The target is the bacterial hydrogenase maturation peptidase HycI.

Target sequence: MPNLKTELKKKLKDATRIAVLGVGSELRCDDVAGLLVAENLKKQLEKRKNPKAKIFIGYTAPENLSGEIIKYKPTHIIIIDSADAGKKAGSIMLINYEEIGGISFSTHKLPLKMMVDYLLQSLKTGIVMIGIQPKTLKFGECISKEVKKSIDQITKTILEII

Starting nanobody, numbered sequentially along the chain: QVQLVESGGGVVQAGGSLRLSCAASGSLFRFGVMAWYRQAPGNVRRLVAAITIRGDDTNYEDSVRGRFTISRDNAENTVSLQMNSLKPEDTAIYYCNVRQYDPAKHEFVNSWGQGTQVTVSS

Computed backbone of the complex, before any changes:
Amino acid sequence: MPNLKTELKKKLKDATRIAVLGVGSELRCDDVAGLLVAENLKKQLEKRKNPKAKIFIGYTAPENLSGEIIKYKPTHIIIIDSADAGKKAGSIMLINYEEIGGISFSTHKLPLKMMVDYLLQSLKTGIVMIGIQPKTLKFGECISKEVKKSIDQITKTILEII
Amino acid sequence: QVQLVESGGGVVQAGGSLRLSCAASGSLFRFGVMAWYRQAPGNVRRLVAAITIRGDDTNYEDSVRGRFTISRDNAENTVSLQMNSLKPEDTAIYYCNVRQYDPAKHEFVNSWGQGTQVTVSS
Repeated sequence: MPNLKTELKKKLKDATRIAVLGVGSELRCDDVAGLLVAENLKKQLEKRKNPKAKIFIGYTAPENLSGEIIKYKPTHIIIIDSADAGKKAGSIMLINYEEIGGISFSTHKLPLKMMVDYLLQSLKTGIVMIGIQPKTLKFGECISKEVKKSIDQITKTILEII
Repeated sequence: QVQLVESGGGVVQAGGSLRLSCAASGSLFRFGVMAWYRQAPGNVRRLVAAITIRGDDTNYEDSVRGRFTISRDNAENTVSLQMNSLKPEDTAIYYCNVRQYDPAKHEFVNSWGQGTQVTVSS
């Protein structure tokens, strides 16, 4: 993904309160990707005085955190999840709202689109969706090298912006 | 890191039940799974069942689905495998495993028990 930083800076222009929502499953290999980005960010933000971002870890049912996210009143929400869009493994995607319906995400209970719709109805906020193309989602613990590299790149890029 | 002690293995007739238990000593991180693997004679070790450390999600290998139930007791820091309707092909050494993400190291860490023998006679 060339210029992830540039595109993400554009989407987060004027952001003052950022909610970062990690979505994923520990039980399906590369499906853990969004959770690991969120956890890595959380550890790094604990070192900062007055961070402008708060980390939410939604697992496979991120809609359970909708109330807490709304209470936080973010100007922008970054959602990070594994996204199977038929791309090369480890591909990092900025996903437009119109594309959500054609992509497989890691949510189990409600489609991710329904939660996004609810947040947009409840908040005056910008939503930025980052997808990571998995190599494998097979049962058994095995994060691929491609996805691990993308996790590190997304984490670094977000930390440089926020 | 984490030490794991299995119990509950033994010899049982086909159709019977056993309950395996695994006690974890040490602190668990936020992200990870506790799992049971098994290794039959002459075969590789294979994943049987896994549960998240939080206890909120599970998965099973197809041949045991509906017969085995993995569960956690967070208060006692244990994971259990209830094995019902046992078959001779379930005969194996069963190993407890914890695989957890260390966010300071940015890597997964594995811990294994010594294994417990389950023998199902016909």

All structures and outcomes here are computed, with each mutant judged on its predicted interface and none on a measurement.

## Thr52 to Ile

The nanobody's CDR2 mutation Thr52 to Ile is disfavored by the calculation. Isoleucine rests against the target's Glu26 and Leu27, as threonine does, but binder Gly32 loses its backbone hydrogen bond to Glu26. The site may prefer a small polar side chain to a purely hydrophobic one.

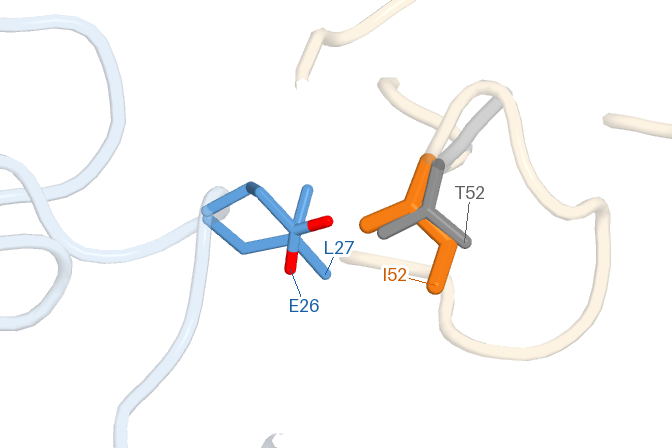
Thr52 to Ile beside Glu26 and Leu27, with the old side chain gray, the new one orange and target residues blue. In every panel, a dashed line is a polar contact in that particular model; the description keeps to bonds found in a majority of the models.

## Arg54 to Lys

The calculation disfavors Arg54 to Lys, in CDR2. Arginine forms a salt bridge with the target's Glu26 and lies against its Tyr59, while lysine keeps only the tyrosine contact. Positive charge alone seems insufficient, perhaps because the bridge needs arginine's longer reach and broad guanidinium group.

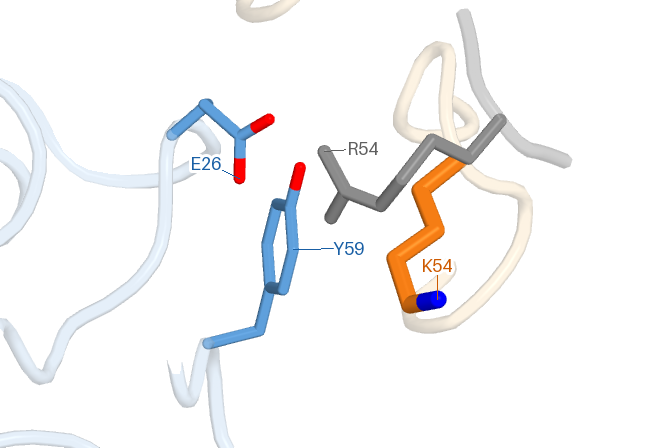
Arg54 to Lys, with target residues Glu26 and Tyr59.

## Phe31 to Tyr

In CDR1, Phe31 to Tyr is disfavored. The ring still meets the target's Glu26, Leu35, Glu39, Ile57 and Tyr59, and the new hydroxyl hydrogen-bonds to Glu39. However, binder Gly32 loses its bond to Glu26, and binder Tyr101 and His106 no longer pack against target Asn40. Accommodating the hydroxyl may cost more than its bond returns.

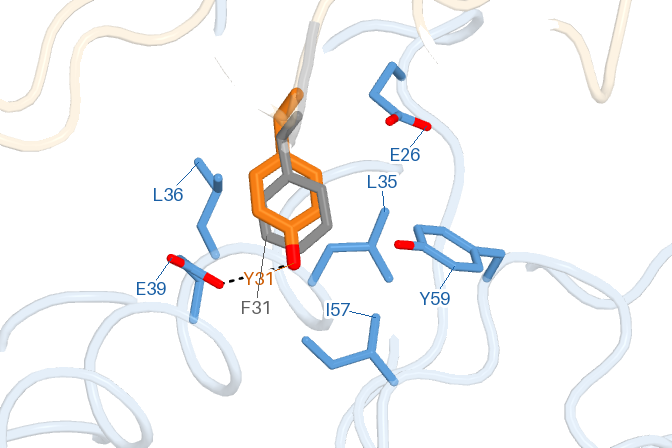
Phe31 to Tyr among target residues Glu26, Leu35, Leu36, Glu39, Ile57 and Tyr59.

## Pro103 to Tyr

In CDR3, Pro103 to Tyr is favored, and this mutant becomes the reference. Tyrosine keeps proline's contacts with the target's Glu39 and Lys43 and adds a hydrogen bond to Glu39, which proline cannot donate. Elsewhere, binder Asp57 gains a hydrogen bond to target Ser25, while binder Gly32 and Tyr101 lose theirs to Glu26 and Asn40. The bond to Glu39 is a plausible source of the gain, though the wider rearrangement may contribute.

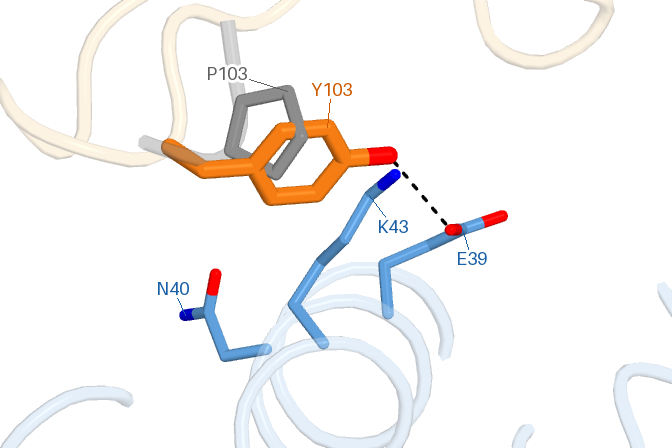
Pro103 to Tyr, with target residues Glu39, Asn40 and Lys43.

## Phe108 to Lys

Phe108 to Lys, also in CDR3, is strongly disfavored. The phenylalanine sits against the target's Ile143, and with lysine the calculation cannot place the nanobody reliably at all. A charged, flexible side chain is probably a poor substitute for a ring on this hydrophobic surface.

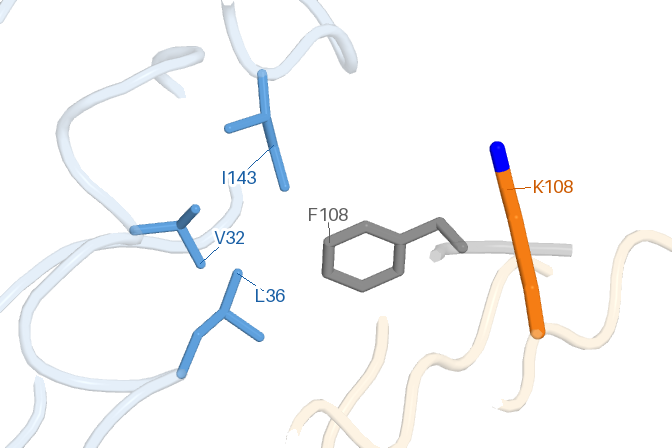
Phe108 to Lys, with the mutant laid onto the earlier design's pose near target Val32, Leu36 and Ile143.

## Asp102 to Pro

Changing CDR3's Asp102 to Pro is disfavored by the calculation. Neither residue touches the target consistently, yet hydrogen bonds disappear between binder Tyr37 and target Glu141 and between binder Asp57 and target Ser25. Proline restricts the backbone, so the effect may pass through the shape of the loop.

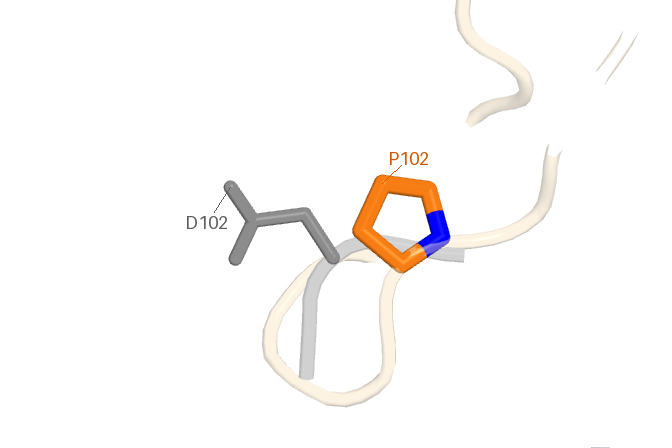
Asp102 to Pro, with no target residue close enough to be drawn.

## Arg99 to Tyr

The calculation disfavors Arg99 to Tyr, in CDR3. Arginine lies along the target's Glu141, forming a salt bridge with it and a hydrogen bond to its backbone. Tyrosine only grazes Glu141, Cys142 and Ile143, and binder Tyr37 also loses its bond to Glu141. This acidic spot appears to need a positive partner.

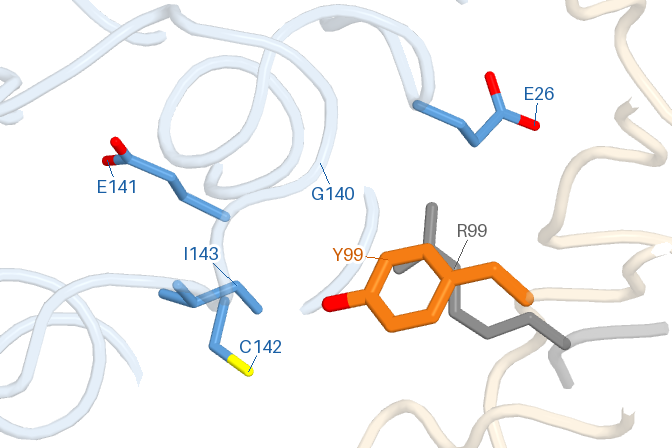
Arg99 to Tyr, with target Glu26 and the stretch from Gly140 to Ile143.

## Thr52 to Val

Thr52 to Val is strongly disfavored. In the current reference, threonine touches the target's Leu27. Valine touches Glu26 as well, but binder Arg54 loses its salt bridge to that glutamate. Valine is nearly threonine's size and, like isoleucine, lacks the hydroxyl, which suggests that polarity helps organize this part of CDR2.

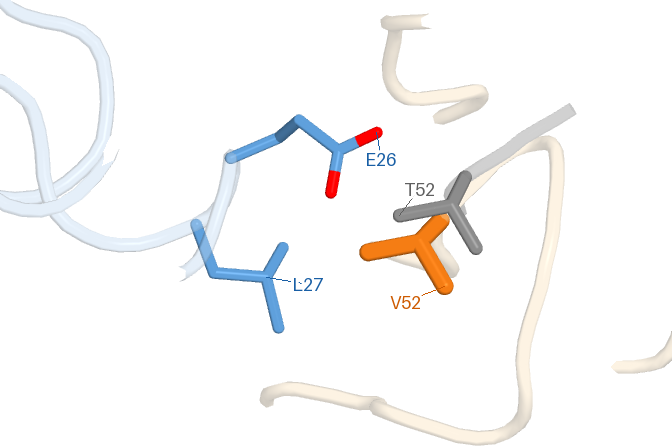
Thr52 to Val beside target residues Glu26 and Leu27.

## Arg54 to Ser

The mutant carrying Arg54 to Ser is disfavored. Serine still touches the target's Tyr59, but it is short and uncharged, and the salt bridge to Glu26 is gone. As with lysine, the tyrosine contact alone does not seem to be enough.

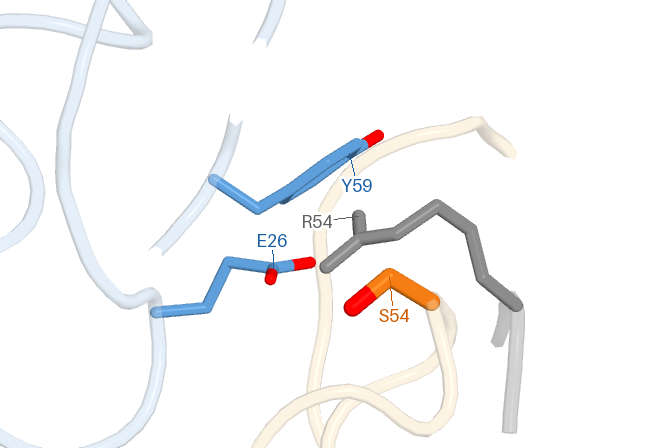
Arg54 to Ser, with target residues Glu26 and Tyr59.

## Arg54 to Lys with Tyr103

Made on the reference containing Tyr103, Arg54 to Lys is again disfavored. Lysine keeps the contact with the target's Tyr59 and misses the bridge to Glu26. Binder Arg30 gains a salt bridge to target Glu39, which apparently does not compensate, and binder Tyr37 and Arg99 lose hydrogen bonds to target Glu141.

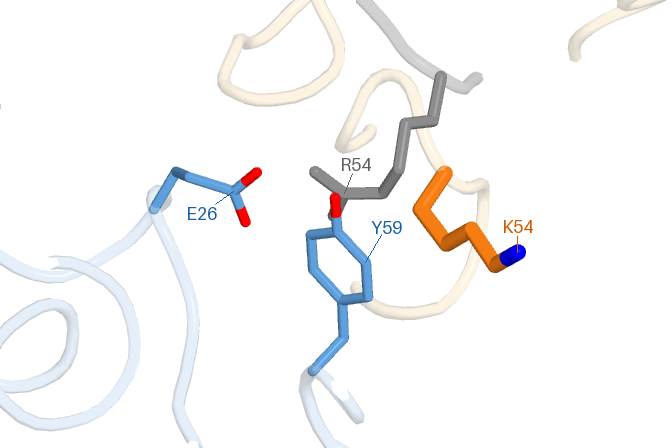
Arg54 to Lys in the Tyr103 design, with target residues Glu26 and Tyr59.

## Asn59 to Glu

The calculation favors Asn59 to Glu, in CDR2, so it joins Tyr103 in the reference. Asparagine touches only the target's Phe139, whereas glutamate lies against both Phe139 and Leu27. No new salt bridge appears, so the benefit may come from the longer side chain spanning two hydrophobic residues.

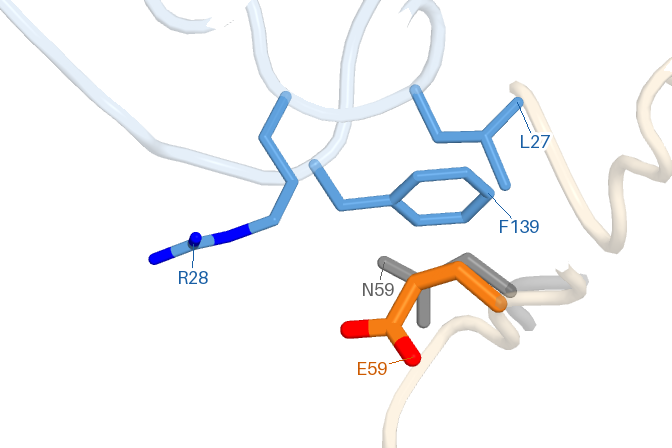
Asn59 to Glu, with target residues Leu27, Arg28 and Phe139.

## Gln100 to Val

Gln100 to Val, in CDR3, is disfavored. Neither side chain has a lasting contact with the target, but binder Phe108 slips away from target Val32. The branched valine may alter how the loop presents that ring, although the contacts give little to go on.

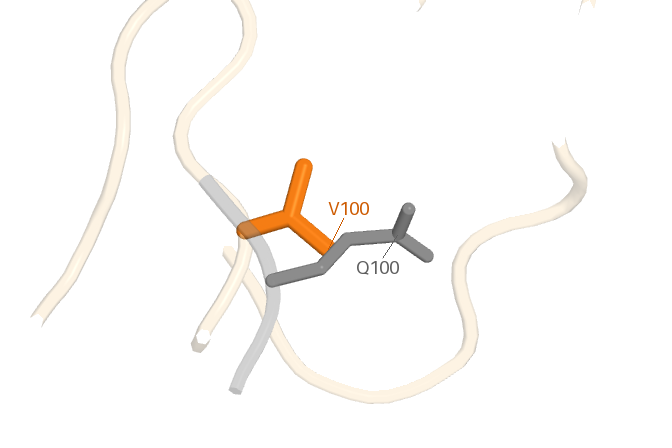
Gln100 to Val, with no target residue near enough to be shown.

## Asn110 to Pro

Late in CDR3, Asn110 to Pro is disfavored by the calculation. Asparagine just brushes the target's Glu141, and proline makes no regular contact. So small a loss hardly explains the outcome, and proline's constraint on the backbone is a likelier cause.

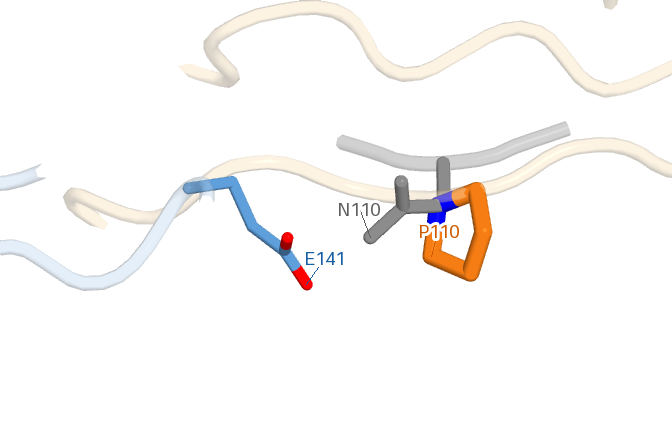
Asn110 to Pro near target residue Glu141.

## Gly55 to Val

The calculation disfavors Gly55 to Val, in CDR2. Valine reaches the target's Tyr59, where glycine has no stable contact. However, binder Arg54 switches its salt bridge from target Glu26 to Glu39, and binder Asp57 lets go of target Ser25 and Leu27. Glycine's backbone freedom may be what keeps these neighbors in position.

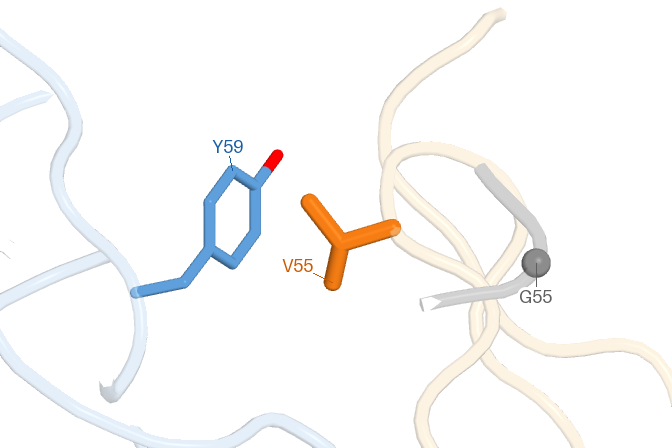
Gly55 to Val near target Tyr59, with the old binder laid onto the new pose.

## Arg54 to Asn

Arg54 to Asn is strongly disfavored. Like lysine and serine, asparagine keeps the contact with the target's Tyr59 without the bridge to Glu26. Binder Arg99 also loses its salt bridge to target Glu141, and binder Glu59 leaves target Leu27. These further losses may explain the size of the drop.

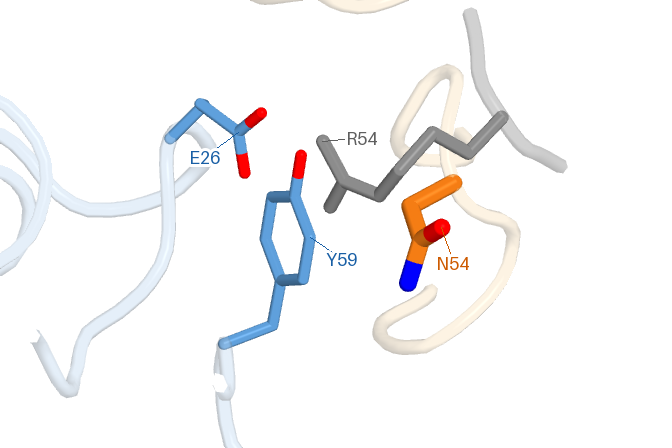
Arg54 to Asn, with target residues Glu26 and Tyr59.

## Asn110 to Ser

Asn110 to Ser is neither favored nor disfavored, and the reference keeps asparagine. Both residues only skim the target's Glu141, and nothing else shifts. This fits the idea that proline's penalty here comes from the backbone.

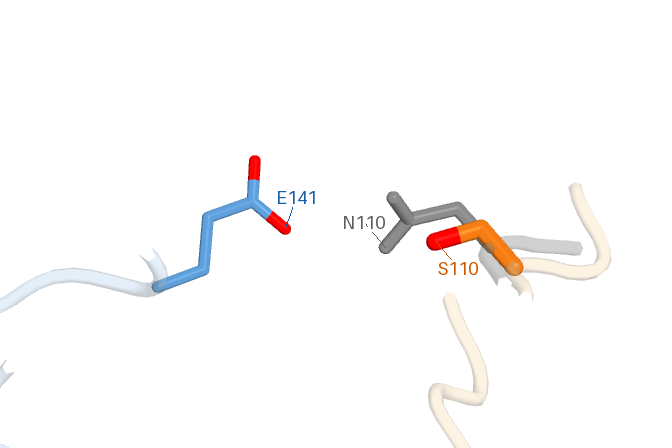
Asn110 to Ser near target residue Glu141.

## Thr58 to Met

In CDR2, Thr58 to Met is disfavored. Threonine has a glancing contact with the target's Leu27, while methionine makes a backbone hydrogen bond to target Arg28. Meanwhile binder Glu59 loses Leu27, and binder Asn110 replaces Tyr37 in hydrogen-bonding to target Glu141. The new backbone bond may not make up for the lost packing next door.

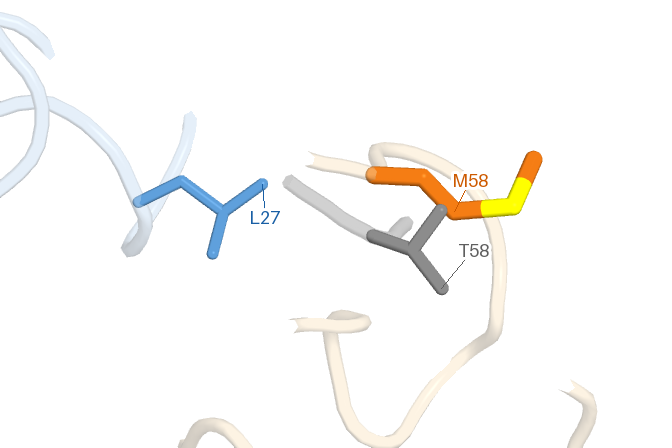
Thr58 to Met beside target residue Leu27.

## What the predictions favor

The best design carries Pro103 to Tyr and Asn59 to Glu. The calculation strongly favors it over the starting nanobody and predicts its interface with confidence.

Final sequence: QVQLVESGGGVVQAGGSLRLSCAASGSLFRFGVMAWYRQAPGNVRRLVAAITIRGDDTEYEDSVRGRFTISRDNAENTVSLQMNSLKPEDTAIYYCNVRQYDYAKHEFVNSWGQGTQVTVSS

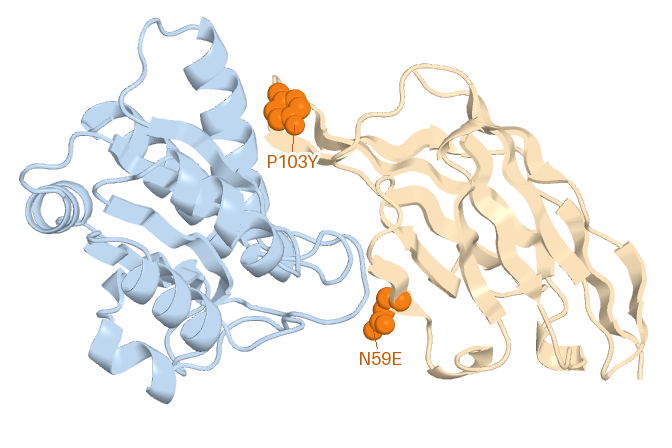
The whole final complex, with the target pale blue, the binder pale orange and the side chains that differ from the start as orange spheres.

On the target's helical surface, the predictions favor aromatic side chains. Binder Phe31 and Phe108 cover target Val32 and Leu36, with Phe108 extending to Ile143. Binder Tyr101 adds contact with Leu36, and Tyr103 hydrogen-bonds to target Glu39.

On the target's loops, they favor arginine at binder positions 54 and 99, paired with Glu26 and Glu141. Binder Val33, Leu47 and Ala50 supply hydrophobic contact with target Leu27 or Phe139, and the longer Glu59 spans both. Binder Tyr37 and Asp57 add hydrogen bonds to target Glu141 and Ser25.

The changes to avoid in the binder are replacing either arginine, putting lysine at 108 or tyrosine at 31, and exchanging Thr52 for a hydrophobic residue. Positions with little contact also matter, so the predictions favor keeping Gly55, Thr58 and Gln100 and avoiding proline at 102 and 110. A new contact is not enough in itself, since several mutants gain one, lose others and end up disfavored.